Changing a helical minibinder against a DUF2171 protein

The starting design was a 79-residue minibinder whose three helices lay against a DUF2171 domain-containing protein from Deinococcus sp., mainly along the helical region near the target's N terminus. All structures and effects on binding here came from computer modelling, and none was measured.

Target sequence: MTNNDMGQSGMEAVDKALDQELRDAITEHLQVKDSNGEHVGTVDHMDGDRVKLTRSDSVDGQHHYLNLSDVKSADAVAVYLEKPRAELDFQTE

Starting binder: QPSAMIKLYMIYAYIAKYGFNGFKKMAVFAFFKYIKNSNLSKKEQIKKYKKLQKLLKRIKDRAKVIIKEMKLKKILLNN

Folding the sequences together gives this model.
Amino acid sequence: MTNNDMGQSGMEAVDKALDQELRDAITEHLQVKDSNGEHVGTVDHMDGDRVKLTRSDSVDGQHHYLNLSDVKSADAVAVYLEKPRAELDFQTE
Amino acid sequence: QPSAMIKLYMIYAYIAKYGFNGFKKMAVFAFFKYIKNSNLSKKEQIKKYKKLQKLLKRIKDRAKVIIKEMKLKKILLNN
Repeated sequence: MTNNDMGQSGMEAVDKALDQELRDAITEHLQVKDSNGEHVGTVDHMDGDRVKLTRSDSVDGQHHYLNLSDVKSADAVAVYLEKPRAELDFQTE
Repeated sequence: QPSAMIKLYMIYAYIAKYGFNGFKKMAVFAFFKYIKNSNLSKKEQIKKYKKLQKLLKRIKDRAKVIIKEMKLKKILLNN
């Protein structure tokens, strides 16, 4: 078992690995669903600490962005957000 | 030392075999062993324990997804 070092450096390493795993799971073409399961966009790619959404799903023809902090989880089907659509901060740049 | 991603997937394998409660017990035991050998103030010990609890929650939630996906992938490959 590799977690015998549950000191600060061990906890930080696992915490960072969880962040990286989440980033790696957020891939192009995934659906993005709010906390109610409603479709709010489609992933274009990760842009730093934000998820860039495709223009094809936007009402104004622009890329919208969501903060990675709003992402609850991701799997092979979708990105699942922490909040309903009305509470999300969709950014344009 | 092994990469942090290797450590994470070994944790998932442990949870798949022994359950999350088994992992949590081992992690808490290792944490208090670390604290016993430290010179941290009581305030710092409490802060680190709160961080451990947050980390365990993250691991629990993510392990549910990953272990489910691994089991589904194994079934599809075997059929």

The binder's first helix faced target A13, V14, A17, L18 and E21, and its second covered target M1, M6 and G7. The third ran from target Q8 past M11, D15 and D19 to a strand at A74. Each trial changed the current lead, initially this design. Residues below are the binder's unless marked as the target's.

The first trial changed M to R at position 26 and L to F at position 55, and the variant was predicted to bind far more loosely. M26 had rested on target M1, and L55 on target M11, V14 and D15. No reliable binding arrangement emerged. A charge against methionine or a bulky ring in leucine's place could each have been responsible.

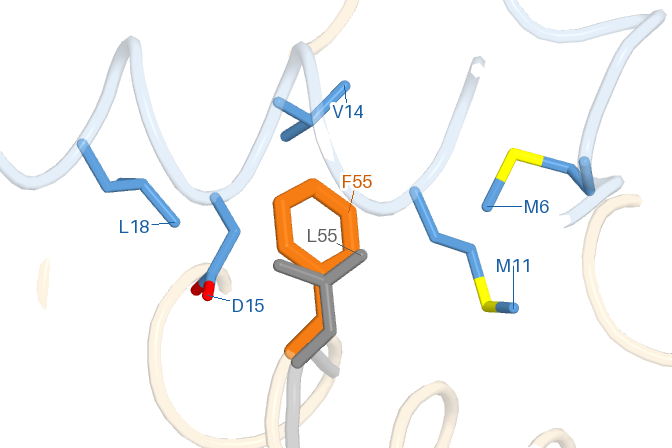
L to F at position 55, overlaid on the earlier pose near target M11, V14 and D15, with the old side chain gray, the new orange and target residues blue. Only one of the repeated predictions is pictured each time, with dashes for its possible hydrogen bonds; some don't hold up in repeat predictions, and the text doesn't count them.

Changing I to V at position 11 and R to A at position 58 greatly weakened predicted binding, leaving no dependable pose. I11 had touched target V14. R58 had formed salt bridges with target D15 and D19, hydrogen-bonded to the D15 backbone and lain against target L18. Alanine can supply neither that charge nor that reach, though the shorter valine may also have mattered.

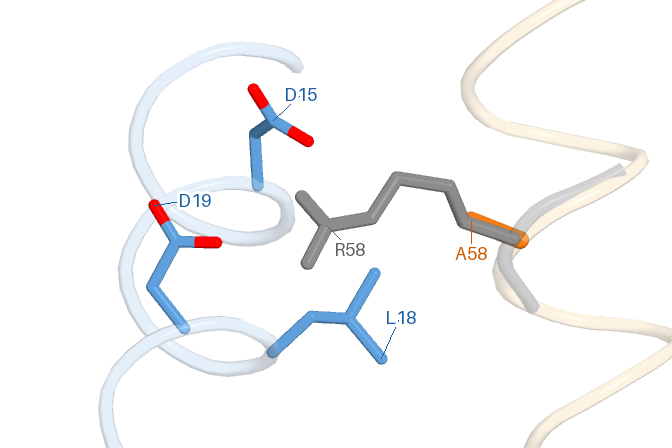
R to A at position 58, overlaid on the earlier pose beside target D15, L18 and D19.

Next came Y to K at position 12 with F to Q at position 23, and the computed verdict was strongly detrimental. Y12 had hydrogen-bonded to target E21, while F23 covered target M1. Lysine might seem a natural partner for glutamate, but with both aromatic rings gone the model could not place the binder with confidence.

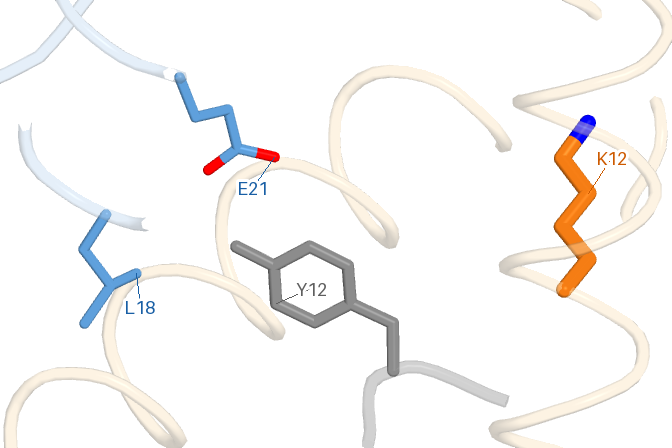
Y to K at position 12, overlaid on the earlier pose near target L18 and E21.

With A to P at position 4 and Y to L at position 12, the design became a stronger predicted binder, and the current lead. Proline, often tolerated at the start of a helix, kept alanine's contact with target A13. Leucine gave up the hydrogen bond to target E21. Elsewhere, K57 gained a salt bridge with target E82, and D61 met target K72 while nearing the like-charged E82. These new contacts may have outweighed the lost bond.

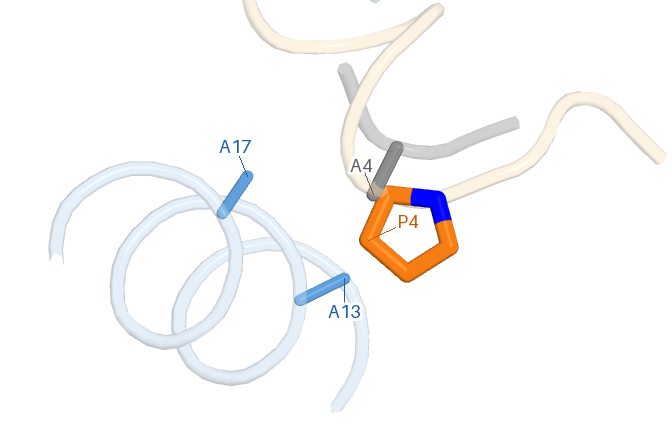
A to P at position 4, beside target A13 and A17.

Introduced together, Y to Q at position 9 and Y to H at position 34 produced a loss in predicted binding. Position 9 only grazed target E21 before and after, and neither residue at 34 had a stable partner. The cost may have been indirect, since R62, on the third helix, lost its packing on target L22 and its hydrogen bonds to target S73 and A74.

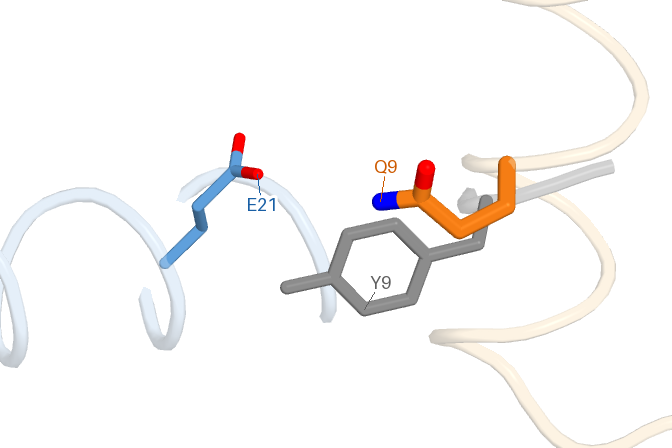
Y to Q at position 9, near target E21.

Against the current lead, a variant with K to Q at position 48 and E to K at position 69 was expected to be the stronger binder. Position 48 traded a hydrogen bond to target Q8 for a light touch, and M5 and L8 slipped off target E21. However, E69 had sat near the acidic target D75, whereas K69 formed a salt bridge with target E21. Reversing the charge beside an acidic surface plausibly helped. Both changes were carried forward.

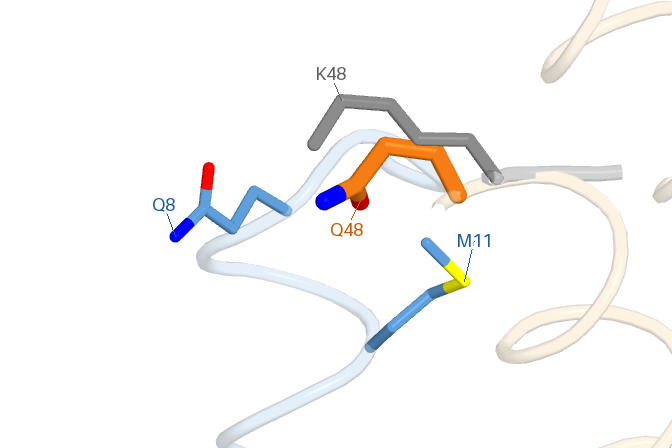
K to Q at position 48, beside target Q8 and M11.

A design carrying F to L at position 23 and L to A at position 52 was predicted to bind more loosely. L23 reached target M1, where F23 had lately only brushed target M6, but A52 was too short to retain leucine's packing on target M11. Y34 replaced A27 against target M6. With gains and losses mixed, the cause remained uncertain.

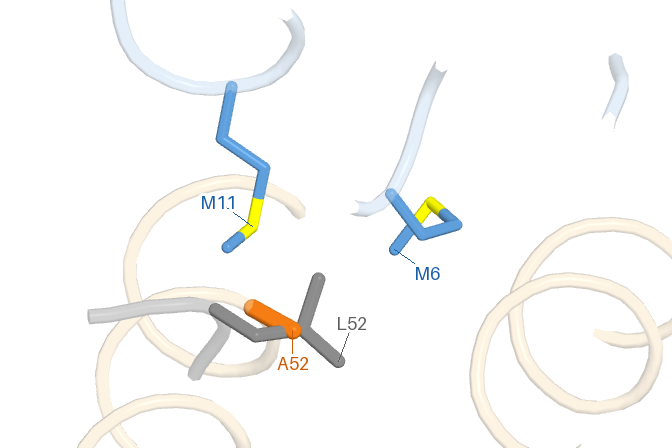
L to A at position 52, near target M6 and M11.

Changing L to Y at position 12 and N to K at position 39 strengthened predicted binding, and this became the current lead. The restored tyrosine again hydrogen-bonded to target E21, as leucine cannot, and M5 and L8 settled back onto that glutamate, although K69 lost its salt bridge. Position 39, in a loop, had no lasting target contact either way, so tyrosine was the likelier contributor.

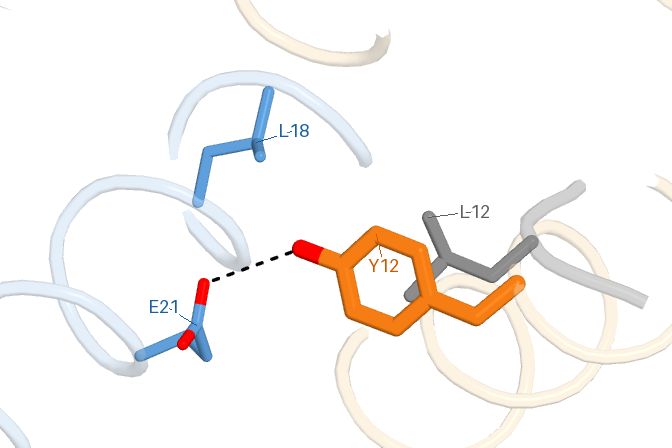
L to Y at position 12, beside target L18 and E21.

For Y to M at position 9 with Q to L at position 48, the computed verdict was inconsequential, and the lead stayed. Methionine largely let go of target E21, which Y9 had leaned on. Leucine kept the current lead's contact with target Q8 and added nonpolar packing on target M11. A small loss and a small gain may have cancelled.

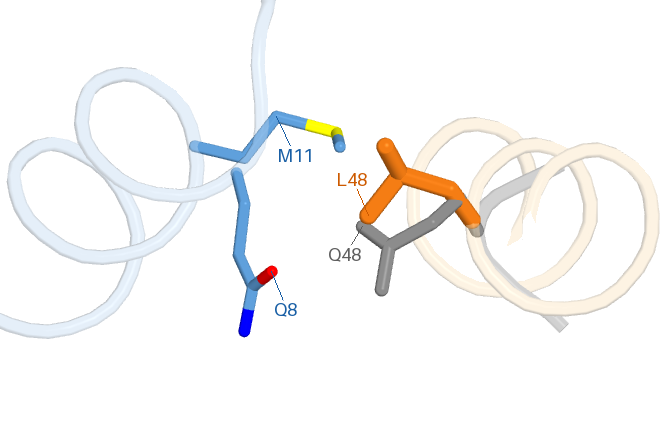
Q to L at position 48, beside target Q8 and M11.

With L to F at position 55 and R to K at position 62, the design ended up a far weaker predicted binder, without a credible pose. R62 had lain across target L18 and L22, paired with target E21, and hydrogen-bonded to target S73 and the A74 backbone. Lysine keeps the charge but lacks arginine's broad hydrogen-bonding group. Phenylalanine at 55 was again a suspect as well.

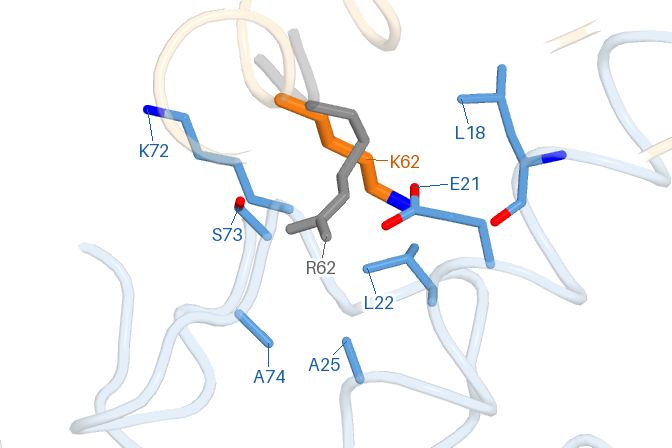
R to K at position 62, overlaid on the earlier pose near target L18, E21, L22, S73 and A74.

Introducing Y to D at position 34 and R to A at position 58 produced a large loss in predicted binding, and the placement became uncertain. Y34 had covered target G7, and R58 had bridged target D15 and D19. Both changes made the binder more negative opposite an acidic target. Alanine at 58 had now accompanied two collapses, suggesting that the arginine mattered.

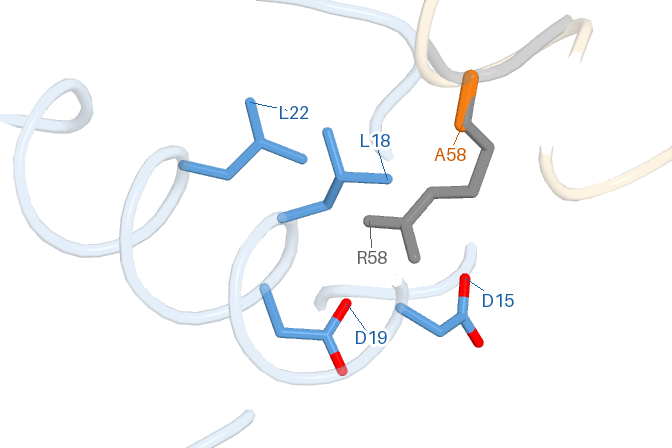
R to A at position 58, overlaid on the earlier pose beside target D15, L18, D19 and L22.

The variant with L to Y at position 8 and Y to R at position 9 was probably much the weaker binder, by computation. L8 had nestled among target A17, L18 and E21, with Y9 also on E21. No trustworthy pose remained. Tyrosine may have been too large for leucine's place, whatever attraction arginine offered the glutamate.

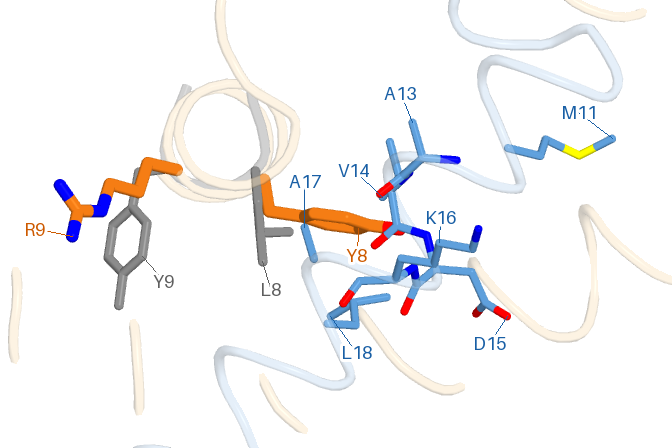
L to Y at position 8 and Y to R at position 9, overlaid on the earlier pose near target V14, A17 and L18.

With Y to L at position 12 and Y to F at position 34, the binder was predicted to hold the target more loosely. F34 still covered target G7, but L12 lost the hydrogen bond to target E21, and M5 and L8 left that residue too. Tyrosine at 12 thus seemed useful in this lead, although leucine had earlier been part of an improvement alongside proline at 4.

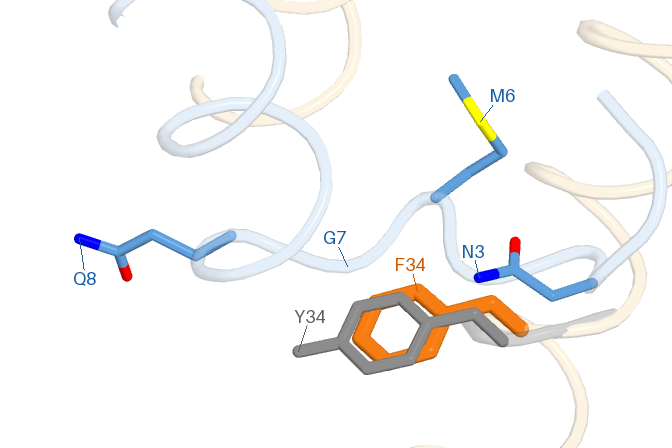
Y to F at position 34, near target M6, G7 and Q8.

Changing Q to Y at position 48 and R to V at position 62 weakened predicted binding. Y48 added a hydrogen bond to target Q8, and Y9 gained one to target E21. Valine, however, kept only target L18, giving up arginine's salt bridge, its bonds to the strand and its packing on target L22. M5 and L8 also left target E21. The losses probably outweighed the new bonds.

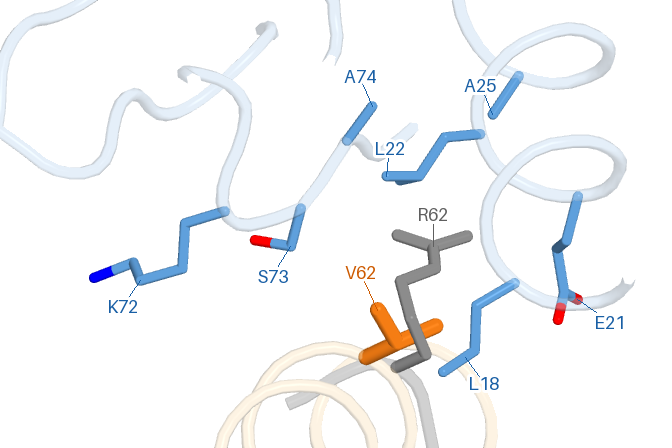
R to V at position 62, near target L18, E21, L22, S73 and A74.

The pairing of L to K at position 8 and L to F at position 52 was computed to be severely detrimental, with no settled pose. Lysine put a charge where leucine had covered the nonpolar target A17 and L18, and phenylalanine added bulk where leucine had met target M11. Either could have disrupted the fit.

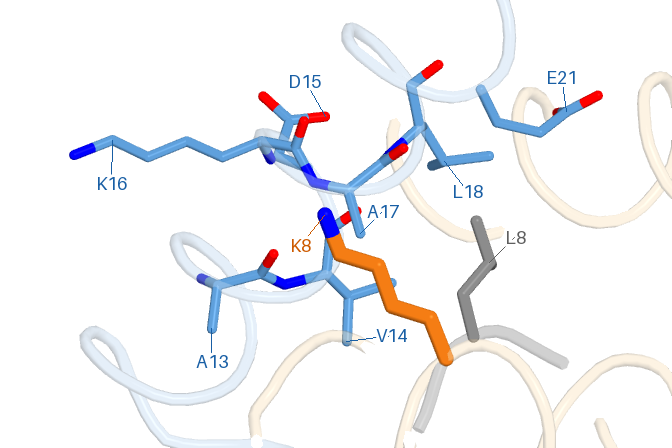
L to K at position 8, overlaid on the earlier pose near target A17, L18 and E21.

With A to V at position 27 and L to G at position 52, the variant was predicted to bind about like the current lead, which was retained. Glycine nearly lost target M11, and L55 left target V14. Meanwhile valine firmed up alanine's faint contact with target M6, and A30 reached target N3. L52 was therefore replaceable here, perhaps because the second helix compensated.

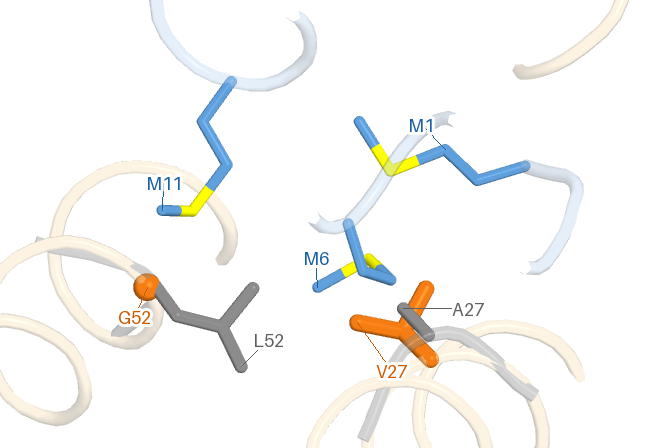
A to V at position 27 and L to G at position 52, near target M1, M6 and M11.

Introduced together, K to R at position 51 and L to K at position 52 produced a large loss in predicted binding. Position 51 stayed at the fringe, near target Q8. K52 still lay on target M11 and gained a hydrogen bond to the target M6 backbone. The second helix's contacts rearranged, and M5 and L8 left target E21. A charge beside methionine may have cost more than the new bond repaid.

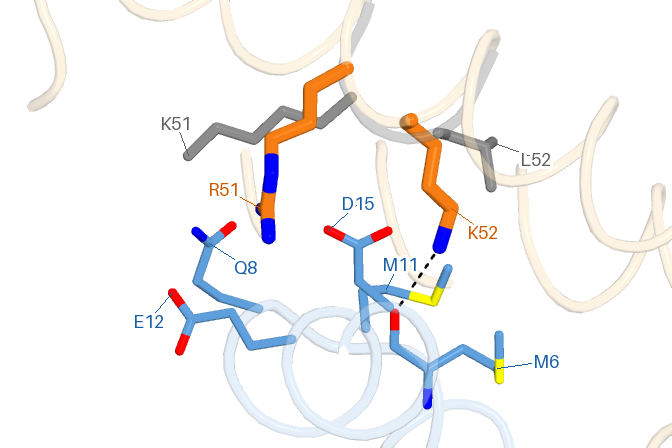
K to R at position 51 and L to K at position 52, near target M6, Q8, M11 and E12.

A variant with L to M at position 8 and L to R at position 52 was expected to be much the weaker binder. M8 kept target A17 and L18 but lost target E21. R52 behaved like the lysine, touching target M11 and bonding to the target M6 backbone. The pose shifted, and M5 lost target A17, Q20 and E21. A long, charged residue at 52 again appeared to unsettle the first helix.

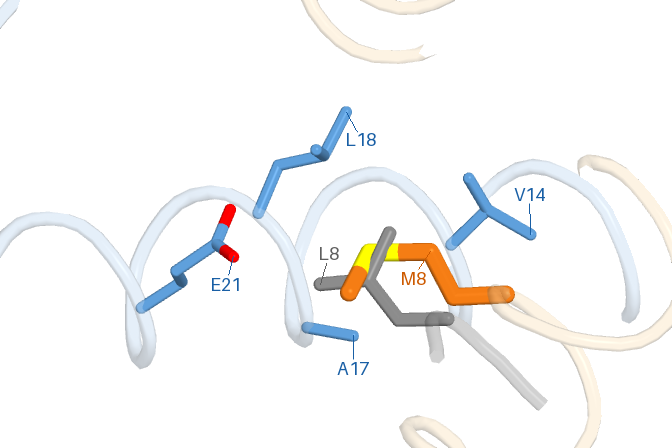
L to M at position 8, beside target V14, A17, L18 and E21.

With V to I at position 65 and I to L at position 67, the design was predicted to bind far more loosely. V65 had rested on target D75, whereas isoleucine only skimmed that strand. Position 67 had no persistent target contact either way. R62 lost target L22 and S73, and M5 lost target E21. The extra bulk at 65 may have nudged the helix away, but the contacts hardly explained so large a drop.

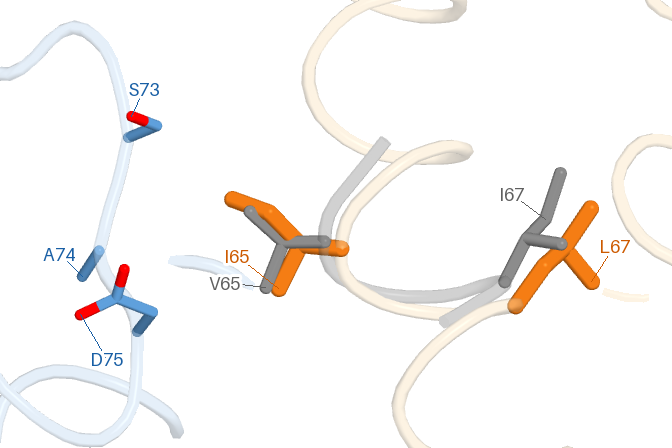
V to I at position 65 and I to L at position 67, near target S73, A74 and D75.

The best design overall was the lead from the eighth trial, differing from the start by P4, K39, Q48 and K69. It was predicted to bind far better than the starting design, with a confidently modelled interface.

Final binder: QPSPMIKLYMIYAYIAKYGFNGFKKMAVFAFFKYIKNSKLSKKEQIKQYKKLQKLLKRIKDRAKVIIKKMKLKKILLNN

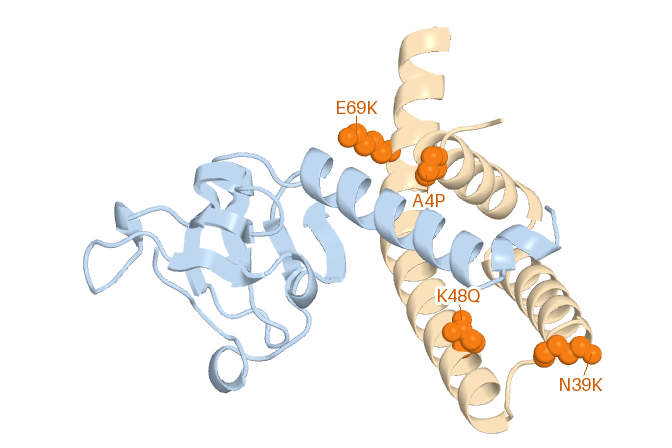
The final complex, with the target pale blue, the binder pale orange and side chains that differ from the start as orange spheres.

Because changes always came in pairs, the lessons for single positions are inferences. The predictions favored medium-sized nonpolar side chains along the target's helical face: L8 on target A17 and L18, I11 on target V14, and L55 on target M11 and V14. Around that core they favored arginine at 58 for target D15 and D19, arginine at 62 to link target E21 with the strand, tyrosine at 12 for target E21, and a compact valine at 65. Positions 48 and 69 did better, together, as glutamine and lysine.

The predictions disfavored variants with aromatic rings at 8, 52 or 55, positive charges at 8 or 52, or replacements for either arginine. In the models, this target preferred close nonpolar packing, with charged and hydrogen-bonding groups placed where they could reach its acidic side chains.